# Designing a nanobody against a 4'-phosphopantetheinyl transferase

The target was a protein of the 4'-phosphopantetheinyl transferase superfamily from Brevibacterium antiquum, and the sequence used may be a single domain of it. The site lay mainly on beta strands and their adjoining loops, with a few helical residues at its margins.

Target sequence: MLNAADQPILTGAAREPLWSQGFLGSITHSRGWCKVAVAQEGVLDYLGIDVEVAALIPENVARTIHSPDELRNAADQVQLADLTSVVIFSAKESVFKAYFQATTIKLAFSQIHMTLDGDGSFWASLAHSDLPSRFSSIAGAWTISEGYVMTAAFQLKS

The binder was a nanobody of 119 residues, whose three variable loops are called CDR1, CDR2 and CDR3.

Starting sequence: QVQLVESGGGLVQAGGSLRLSCAASGYLSRFSAVGWYRQAPGKERELVAGIFISSGRTYYADSVKGRFTISRDNAKNTVYLQMNSLKPEDTAVYYCAALRKGSLLLLYWGQGTQVTVSS

Predicted starting complex, target first:
Amino acid sequence: MLNAADQPILTGAAREPLWSQGFLGSITHSRGWCKVAVAQEGVLDYLGIDVEVAALIPENVARTIHSPDELRNAADQVQLADLTSVVIFSAKESVFKAYFQATTIKLAFSQIHMTLDGDGSFWASLAHSDLPSRFSSIAGAWTISEGYVMTAAFQLKS
Amino acid sequence: QVQLVESGGGLVQAGGSLRLSCAASGYLSRFSAVGWYRQAPGKERELVAGIFISSGRTYYADSVKGRFTISRDNAKNTVYLQMNSLKPEDTAVYYCAALRKGSLLLLYWGQGTQVTVSS
């Protein structure tokens, strides 16, 4: 429930454009679930946010989400190692959402190379022939709290 | 309140070097990551380098790999960007930004420092 900023975290119909692009009711006020904080006016040119139930992803599905190298590199960073694949999934969803409105490019999971760090940050490299170079990478954050994985990918406003 | 102050910018000839500093008013260990961004005239801001504060692992945009090196000095609460083999295309205002540990979007950034690379 509590936000880092006491602003309405895009609750209510007029402000839901950010949440509606990535959430099918995955954030509920009855559960007090999203912590969103934006320093320096929260001024971002691009933002993607994703929330997932913190659950195991079957191995056959996980192989469609990430490479063996991505999994190996991330395994030591996620304290609950069984949740590594869902963190990568959510982070890639946030990256896709962040750039989709500007580029209209539907990135496949394999076109996003995810590097997670254990303190709740990530870097993503994007490979697509039609992607302008300024969209070739993005920074982000991840957390696991209260049975949910939450991620955000962001690019600072010009 | 955390403040980030960039310094070390200036005018330099192509092929030259500069070292930018991002001094934090508090401990770097409060951040999960610090990144350097740049904005050239008429262009959007782009991420050029970053460092995960706890692990020390680094990331670079392809356009600066091999020329730029990001580093940190935890004792001085400062992140550096060593820029070598500078090109006119590197001309921009450079900003550092930091993500607060434990937060998805609690970001801090400074006012930037100008780098101008003449041909």
């Amino acid at each position: 429930m509590l936000n880092a900023a006491d602003q309405p975290i895009l609750t209510g119909a007029a402000r839901e454009p950010l949440w509606s692009q990535g959430f099918l009711g995955s954030i509920t006020h009855s559960r007090g679930w999203c912590k969103v904080a934006v320093a320096q006016e929260g001024v971002l040119d691009y933002l993607g946010i994703d929330v997932e139930v913190a659950a195991l992803i079957p191995e056959n599905v996980a192989r469609t989400i990430h490479s063996p190298d991505e999994l190996r590199n991330a395994a030591d960073q996620v304290q609950l190692a069984d949740l590594t694949s869902v963190v990568i999934f959510s982070a890639k969803e946030s990256v896709f959402k962040a750039y989709f409105q500007a580029t209209t490019i539907k990135l496949a999971f394999s076109q996003i190379h995810m590097t997670l760090d254990g303190d709740g940050s990530f870097w993503a490299s994007l490979a697509h022939s039609d992607l302008p170079s300024r969209f070739s990478s993005i920074a982000g954050a991840w957390t696991i709290s209260e049975g949910y994985v939450m991620t955000a990918a962001f690019q600072l406003k010009s | 309140q955390v403040q980030l102050v960039e310094s070390g910018g200036g005018l330099v000839q192509a092929g030259g070097s500069l070292r930018l500093s991002c001094a934090a008013s508090g401990y770097l260990s409060r951040f999960s990551a610090v990144g350097w961004y740049r904005q050239a005239p008429g262009k959007e801001r782009e991420l050029v380098a970053g460092i995960f504060i706890s692990s020390g692992r680094t990331y670079y945009a392809d356009s600066v790999k091999g020329r730029f090196t990001i580093s940190r000095d935890n004792a001085k609460n400062t992140v550096y960007l060593q820029m070598n083999s500078l090109k006119p295309e590197d001309t921009a205002v450079y900003y550092c930004a930091a993500l607060r540990k434990g937060s998805l979007l609690l970001l801090y950034w400074g006012q930037g420092t100008q780098v101008t690379v003449s041909s």

Residues are numbered sequentially along each chain, not by an antibody scheme. All structures and binding effects described here are model predictions, not experimental results. Every substitution was made in the binder, and each design was compared with its parent, the best design up to that point.

## Serine 103 to aspartate

The first design changed serine 103 to aspartate in CDR3, where the serine only grazed the target's Ala141. The substitution was computed to be unfavorable.

The aspartate found no steady partner. The binder's Phe52 gained contact with target Thr115 and Leu116, but its Leu99 lost target Phe154. A small shift of CDR3 may have been responsible, and the starting design remained the parent.

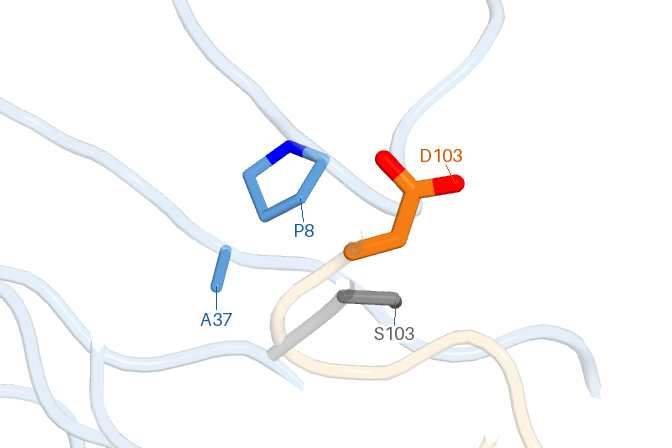
Serine 103 to aspartate near target Pro8 and Ala37, with the old side chain in gray, the new one in orange and target residues in blue. Each close-up shows one of several predicted models, with close polar atoms joined by dashes; the text follows the consensus of the predictions, so the two can differ.

## Serine 55 to tyrosine and leucine 99 to isoleucine

Serine 55 to tyrosine altered a CDR2 residue that hydrogen-bonded to target Asp117. It came with leucine 99 to isoleucine in CDR3, where the leucine lay against target Ser121, Ala141 and Phe154. Together they were predicted to weaken binding greatly.

No reliable complex emerged. Tyrosine is much bulkier than serine, and isoleucine branches closer to the backbone than leucine, so either could have disturbed the fit.

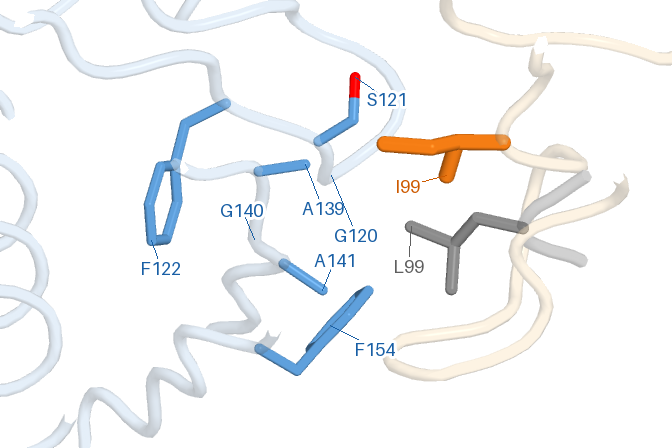
Leucine 99 to isoleucine, with target residues including Ser121, Ala141 and Phe154.

## Lysine 101 to leucine

In CDR3, lysine 101 to leucine replaced a side chain that rested on target Asp119 and formed a salt bridge with it. This was expected to hurt badly.

The binder could no longer be placed with confidence. Leucine cannot pair with a carboxylate, so the likely cost was a hydrophobic group sitting where an acidic loop favored a positive charge.

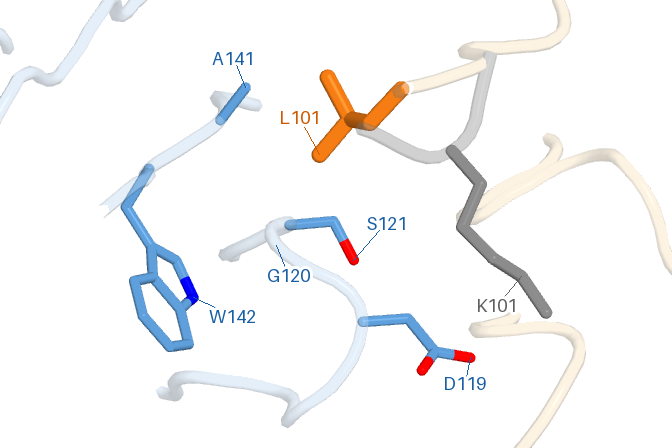
Lysine 101 to leucine near target Asp119, Gly120 and Ser121, with the variant laid onto the parent's pose.

## Valine 34 to phenylalanine

Valine 34 to phenylalanine enlarged a CDR1 residue that had no steady contact with the target. The prediction was unfavorable.

The phenylalanine did not reach the target either, although the binder's Phe52 again picked up target Thr115 and Leu116. The contacts did not explain the result, and crowding within the nanobody is one possibility.

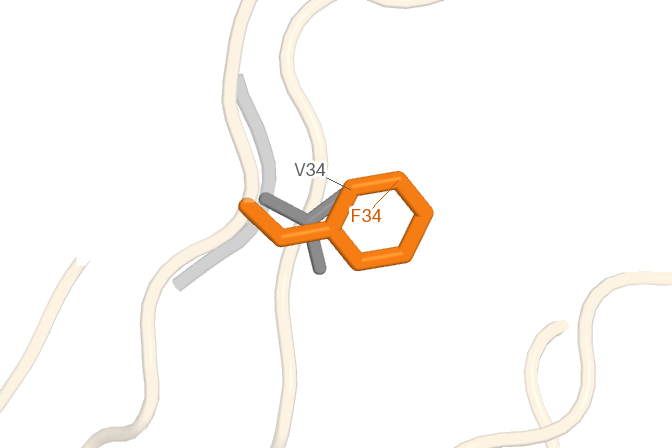
Valine 34 to phenylalanine, with no target residue near enough to be drawn.

## Phenylalanine 52 to tyrosine

Phenylalanine 52 to tyrosine added a hydroxyl to a CDR2 ring that packed against target Asp117, Ser121 and Phe122. The substitution was predicted to be severely damaging.

The design had no dependable binding pose. The ring probably occupied a close-fitting spot, with either no room for the hydroxyl or no partner to compensate for burying it.

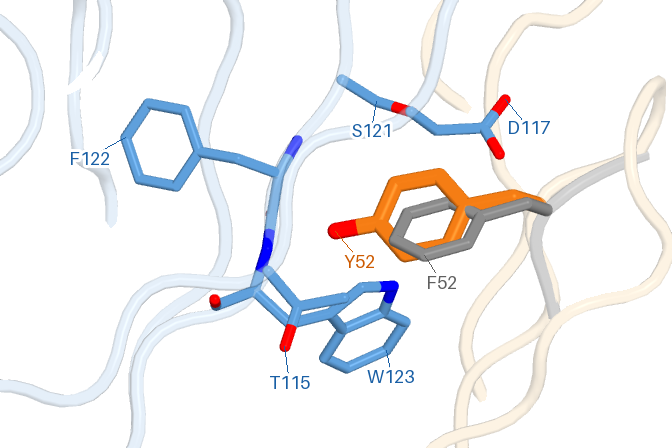
Phenylalanine 52 to tyrosine, laid onto the parent's pose beside target Thr115, Asp117, Ser121, Phe122 and Trp123.

## Serine 54 to tryptophan and leucine 105 to alanine

This design combined serine 54 to tryptophan with leucine 105 to alanine. The CDR2 serine brushed target Asp119, while the CDR3 leucine sat against target Ala37, Val38, Leu47, Ala152 and Phe154. The pair was computed to be highly unfavorable.

The placement of the binder became uncertain. Alanine would leave a hydrophobic patch largely uncovered, and tryptophan might crowd the Asp119 loop, but the two effects could not be separated.

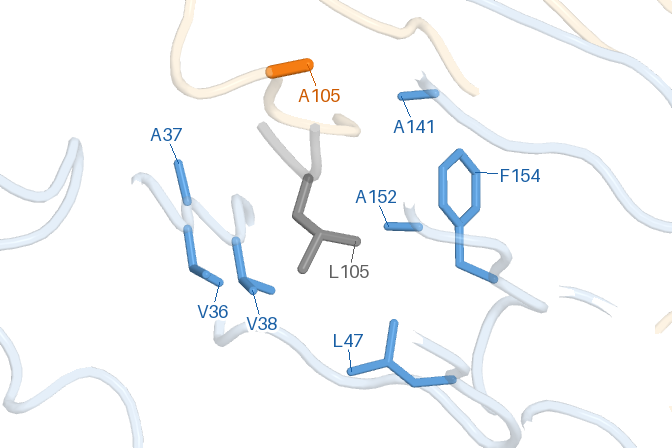
Leucine 105 to alanine, laid onto the parent's pose among target Ala37, Val38, Leu47, Ala152 and Phe154.

## Alanine 33 to serine and tyrosine 59 to phenylalanine

Alanine 33 to serine changed a CDR1 residue in light contact with target Ser121. Tyrosine 59 to phenylalanine changed a CDR2 ring lying on target Trp123. The combination was predicted to strengthen binding, and it became the new parent.

Both new residues kept the old contacts, and the binder's Phe52 gained target Thr115. Phenylalanine may have preserved the aromatic packing without a hydroxyl to desolvate, while serine offered one near a polar neighbor. Neither was tested alone.

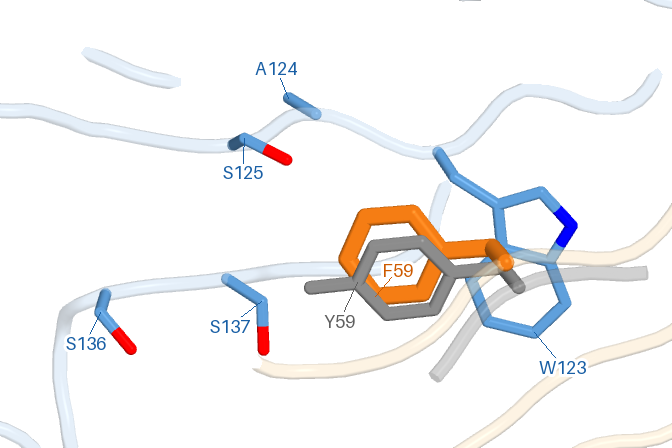
Tyrosine 59 to phenylalanine, with target residues including Trp123, Ala124 and Ser137.

## Glycine 50 to threonine and lysine 101 to proline

Glycine 50 to threonine, at a CDR2 position without steady target contact, was paired with lysine 101 to proline, at the salt bridge to target Asp119. A large weakening of binding was predicted.

No convincing pose was found. Like leucine before it, proline removed the positive charge, which may have been enough. It could also have bent CDR3, and threonine added bulk where there had been no side chain.

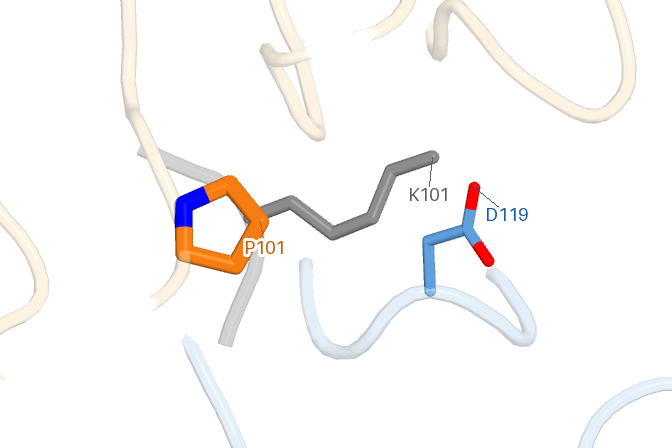
Lysine 101 to proline beside target Asp119, with the variant laid onto the parent's pose.

## Arginine 57 to aspartate and glycine 102 to proline

Arginine 57 to aspartate reversed the charge of a CDR2 residue that formed a salt bridge with target Asp117 and a hydrogen bond to the backbone of target Leu116. Glycine 102 to proline stiffened a CDR3 position that just reached target Asp119. These substitutions were expected to hurt greatly.

Neither new residue held a steady contact, and the binder's Leu105 lost target Leu47. Exchanging a salt bridge for possible repulsion is a plausible cause, although the proline may have contributed.

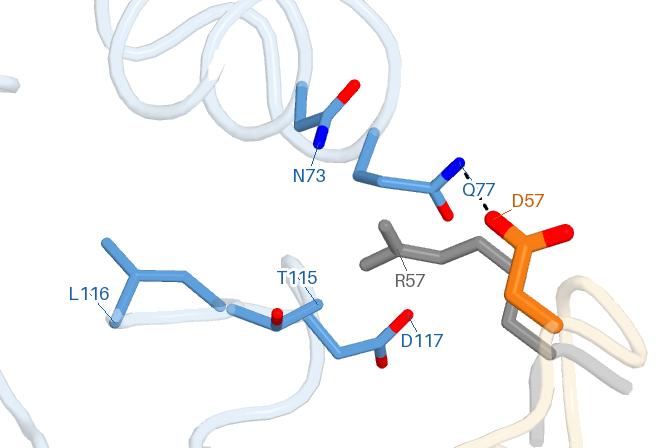
Arginine 57 to aspartate, with target Asn73, Gln77, Thr115, Leu116 and Asp117.

## Serine 54 to asparagine and leucine 104 to isoleucine

Serine 54 to asparagine, at the fringe of target Asp119, accompanied leucine 104 to isoleucine. That CDR3 leucine packed against target Ala141, Trp142, Thr143, Met150 and Thr151. The design was computed to be unfavorable.

The asparagine stayed as marginal as the serine, and the isoleucine traded target Thr151 for Ala152. Its branching may have fitted the strands less well, but such small differences did not establish a cause.

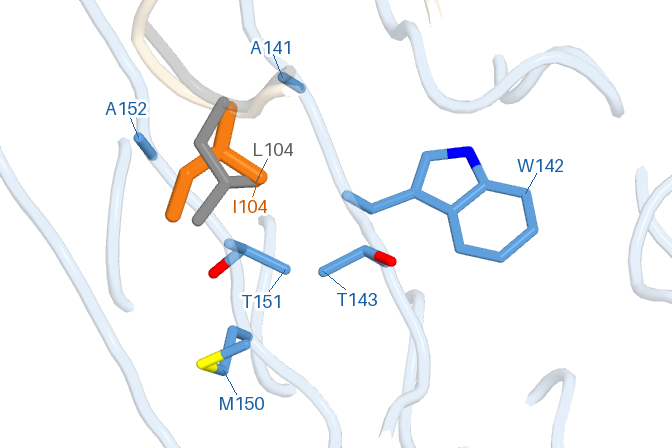
Leucine 104 to isoleucine, with target Ala141, Trp142, Thr143, Met150, Thr151 and Ala152.

## Leucine 104 to phenylalanine

Leucine 104 to phenylalanine was made alone, at the same patch around target Ala141 and Met150. It was predicted to be advantageous and was carried forward.

The ring kept all of the leucine's contacts and added target Ala152. Elsewhere, the binder's Ser55 lost its hydrogen bond to target Asp117, and Leu105 lost target Leu47. Fuller coverage of the patch by a broad, flat side chain apparently outweighed those losses.

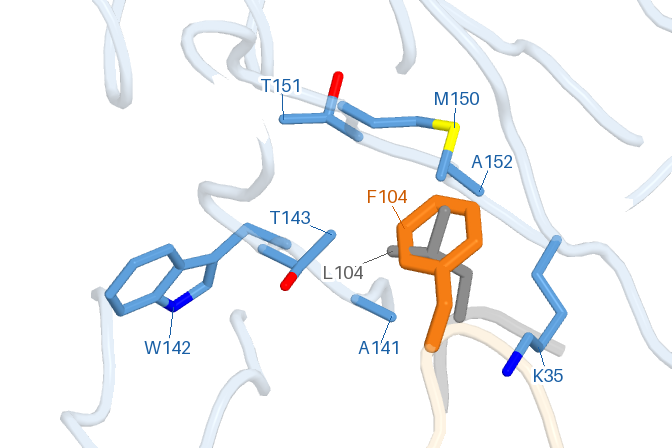
Leucine 104 to phenylalanine, with target residues including Ala141, Trp142, Thr143, Met150 and Ala152.

## Leucine 106 to tyrosine

Leucine 106 to tyrosine changed a CDR3 residue with no steady target partner. It was predicted to be tolerated, with essentially no change, so the parent was kept.

The tyrosine made no lasting contact either, which suggested that this side chain pointed away from the packed surface.

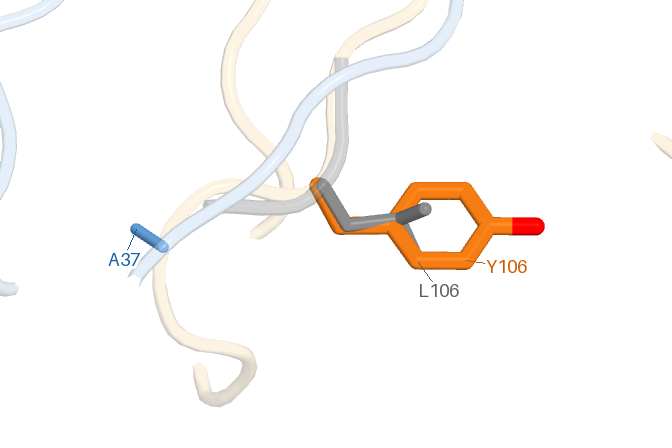
Leucine 106 to tyrosine, with target Ala37.

## Serine 55 to aspartate, serine 103 to glutamine and leucine 106 to lysine

This design joined serine 55 to aspartate, serine 103 to glutamine and leucine 106 to lysine. In the parent, Ser55 only skimmed target Asp117, and the other two had no steady contacts. The set was expected to help, and all three substitutions passed into the new parent.

Asp55 lightly touched target Gln77, Lys106 lightly touched target Gln40, and Gln103 had no steady partner. The binder's Ser33 gained target Trp123, and Phe59 gained target Ala124. Polar residues at the rim may have let the neighboring interface settle more closely, but no single substitution could be credited.

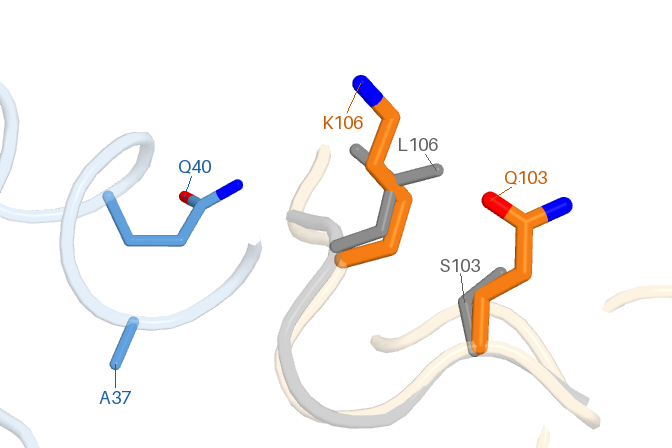
Leucine 106 to lysine and serine 103 to glutamine, with target Ala37 and Gln40.

## Isoleucine 51 to leucine, phenylalanine 52 to tyrosine and leucine 105 to lysine

Isoleucine 51 to leucine, at a CDR2 residue grazing target Trp123, came with phenylalanine 52 to tyrosine and leucine 105 to lysine. Phe52 now contacted target Thr115 through Asp117 and Ser121 through Trp123, while Leu105 lay on target Ala152 and Phe154. The predicted effect was severely damaging.

The complex could not be modelled with confidence. Tyrosine 52 alone had done the same earlier and may have sufficed here. Lysine 105 would also bring a charge onto a nonpolar surface.

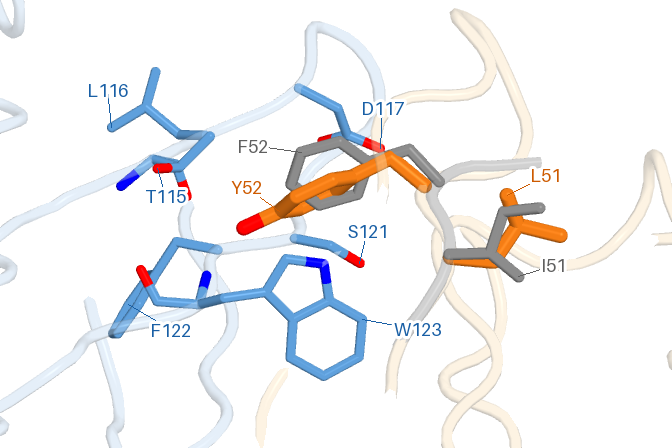
Phenylalanine 52 to tyrosine and isoleucine 51 to leucine, laid onto the parent's pose near target Thr115, Asp117, Phe122 and Trp123.

## Serine 32 to tyrosine

Serine 32 to tyrosine enlarged a CDR1 residue that touched target Asp119 and hydrogen-bonded to target Ser121. It was computed to be strongly unfavorable.

The tyrosine packed along target Asp119, Gly120 and Ser121 and hydrogen-bonded to the Asp119 backbone. However, the hydrogen bonds from binder positions 32 and 33 to Ser121 disappeared, as did that from Ser54 to Asp119, and Lys101 lost its packing on Asp119. The ring seemingly disrupted a polar network, which a new contact between binder Leu47 and target Ser137 did not offset.

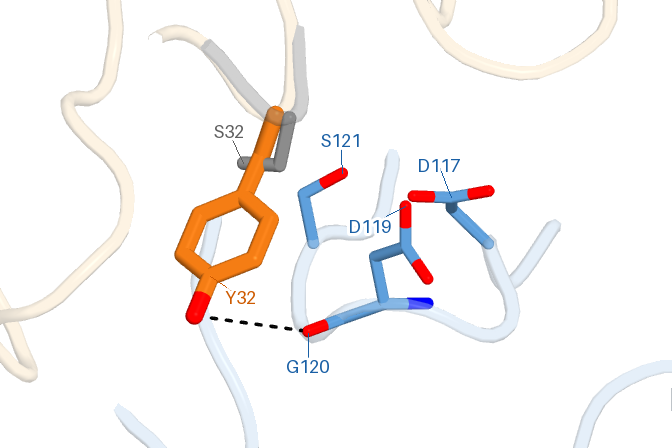
Serine 32 to tyrosine, with target Asp117, Asp119, Gly120 and Ser121.

## Phenylalanine 104 to leucine

Phenylalanine 104 to leucine restored the original residue. In this parent, the ring touched target Trp33, Ala141 through Thr143 and Met150 through Ala152. The reversal was predicted to weaken binding.

Leucine reached neither Trp33 nor Thr143. The binder's Ser33 and Phe52 also stopped packing on target Trp123, and its Glu44 on target Tyr46, despite some new contacts from Arg45 and Phe59. This supported the inference that the patch preferred the larger ring, and phenylalanine was retained.

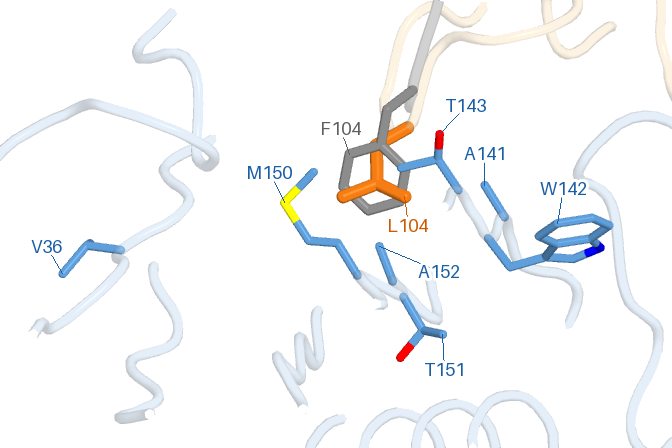
Phenylalanine 104 to leucine, with target residues including Ala141, Trp142, Thr143, Met150 and Ala152.

## The final design

The best design carried alanine 33 to serine, serine 55 to aspartate, tyrosine 59 to phenylalanine, serine 103 to glutamine, leucine 104 to phenylalanine and leucine 106 to lysine. It was computed to be far more favorable than the start, and its interface was predicted with confidence.

Final sequence: QVQLVESGGGLVQAGGSLRLSCAASGYLSRFSSVGWYRQAPGKERELVAGIFISDGRTFYADSVKGRFTISRDNAKNTVYLQMNSLKPEDTAVYYCAALRKGQFLKLYWGQGTQVTVSS

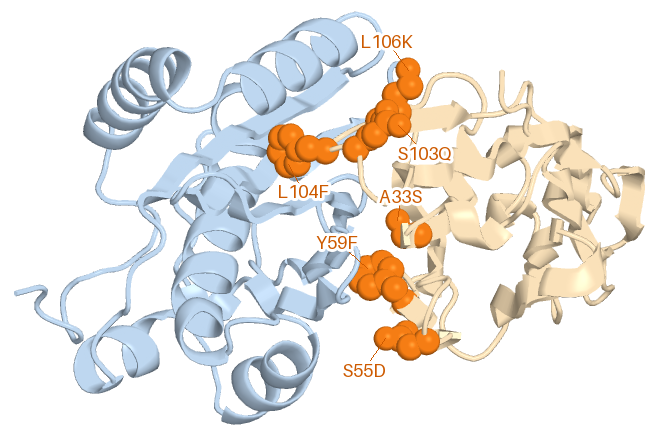
The final complex, with the target in pale blue, the binder in pale orange and the side chains that differ from the start as orange spheres.

## What this target wants from a binder

The predictions favored hydrophobic side chains on the target's strands. The clearest case was the binder's Phe104, over target Ala141 and Met150, with binder Leu99, Leu105 and Leu107 gathered on target Phe154. Around target Trp123, the favored design placed Phe52 and Phe59, and tyrosine at position 52 was strongly disfavored.

At the target's Asp117 to Ser121 segment, the predictions favored small hydrogen-bonding residues at binder positions 32, 33 and 54, along with Arg57 and Lys101. The final model no longer showed salt bridges for these two basic residues, but both still touched the target, and every design replacing either was predicted to bind far more weakly. Polar residues suited rim positions 55, 103 and 106 as a group. The framework also contributed, with Glu44 pairing with target Arg134 and with Tyr37 and Arg45 lying on target Leu156, though these were never varied.

The predictions argued against a bulky ring at binder position 32 or 34, and against aspartate at 103. Less certainly, because the substitutions came in combinations, they also disfavored shrinking or charging Leu105, placing large aromatics at 54 or 55, and putting proline at 101 or 102.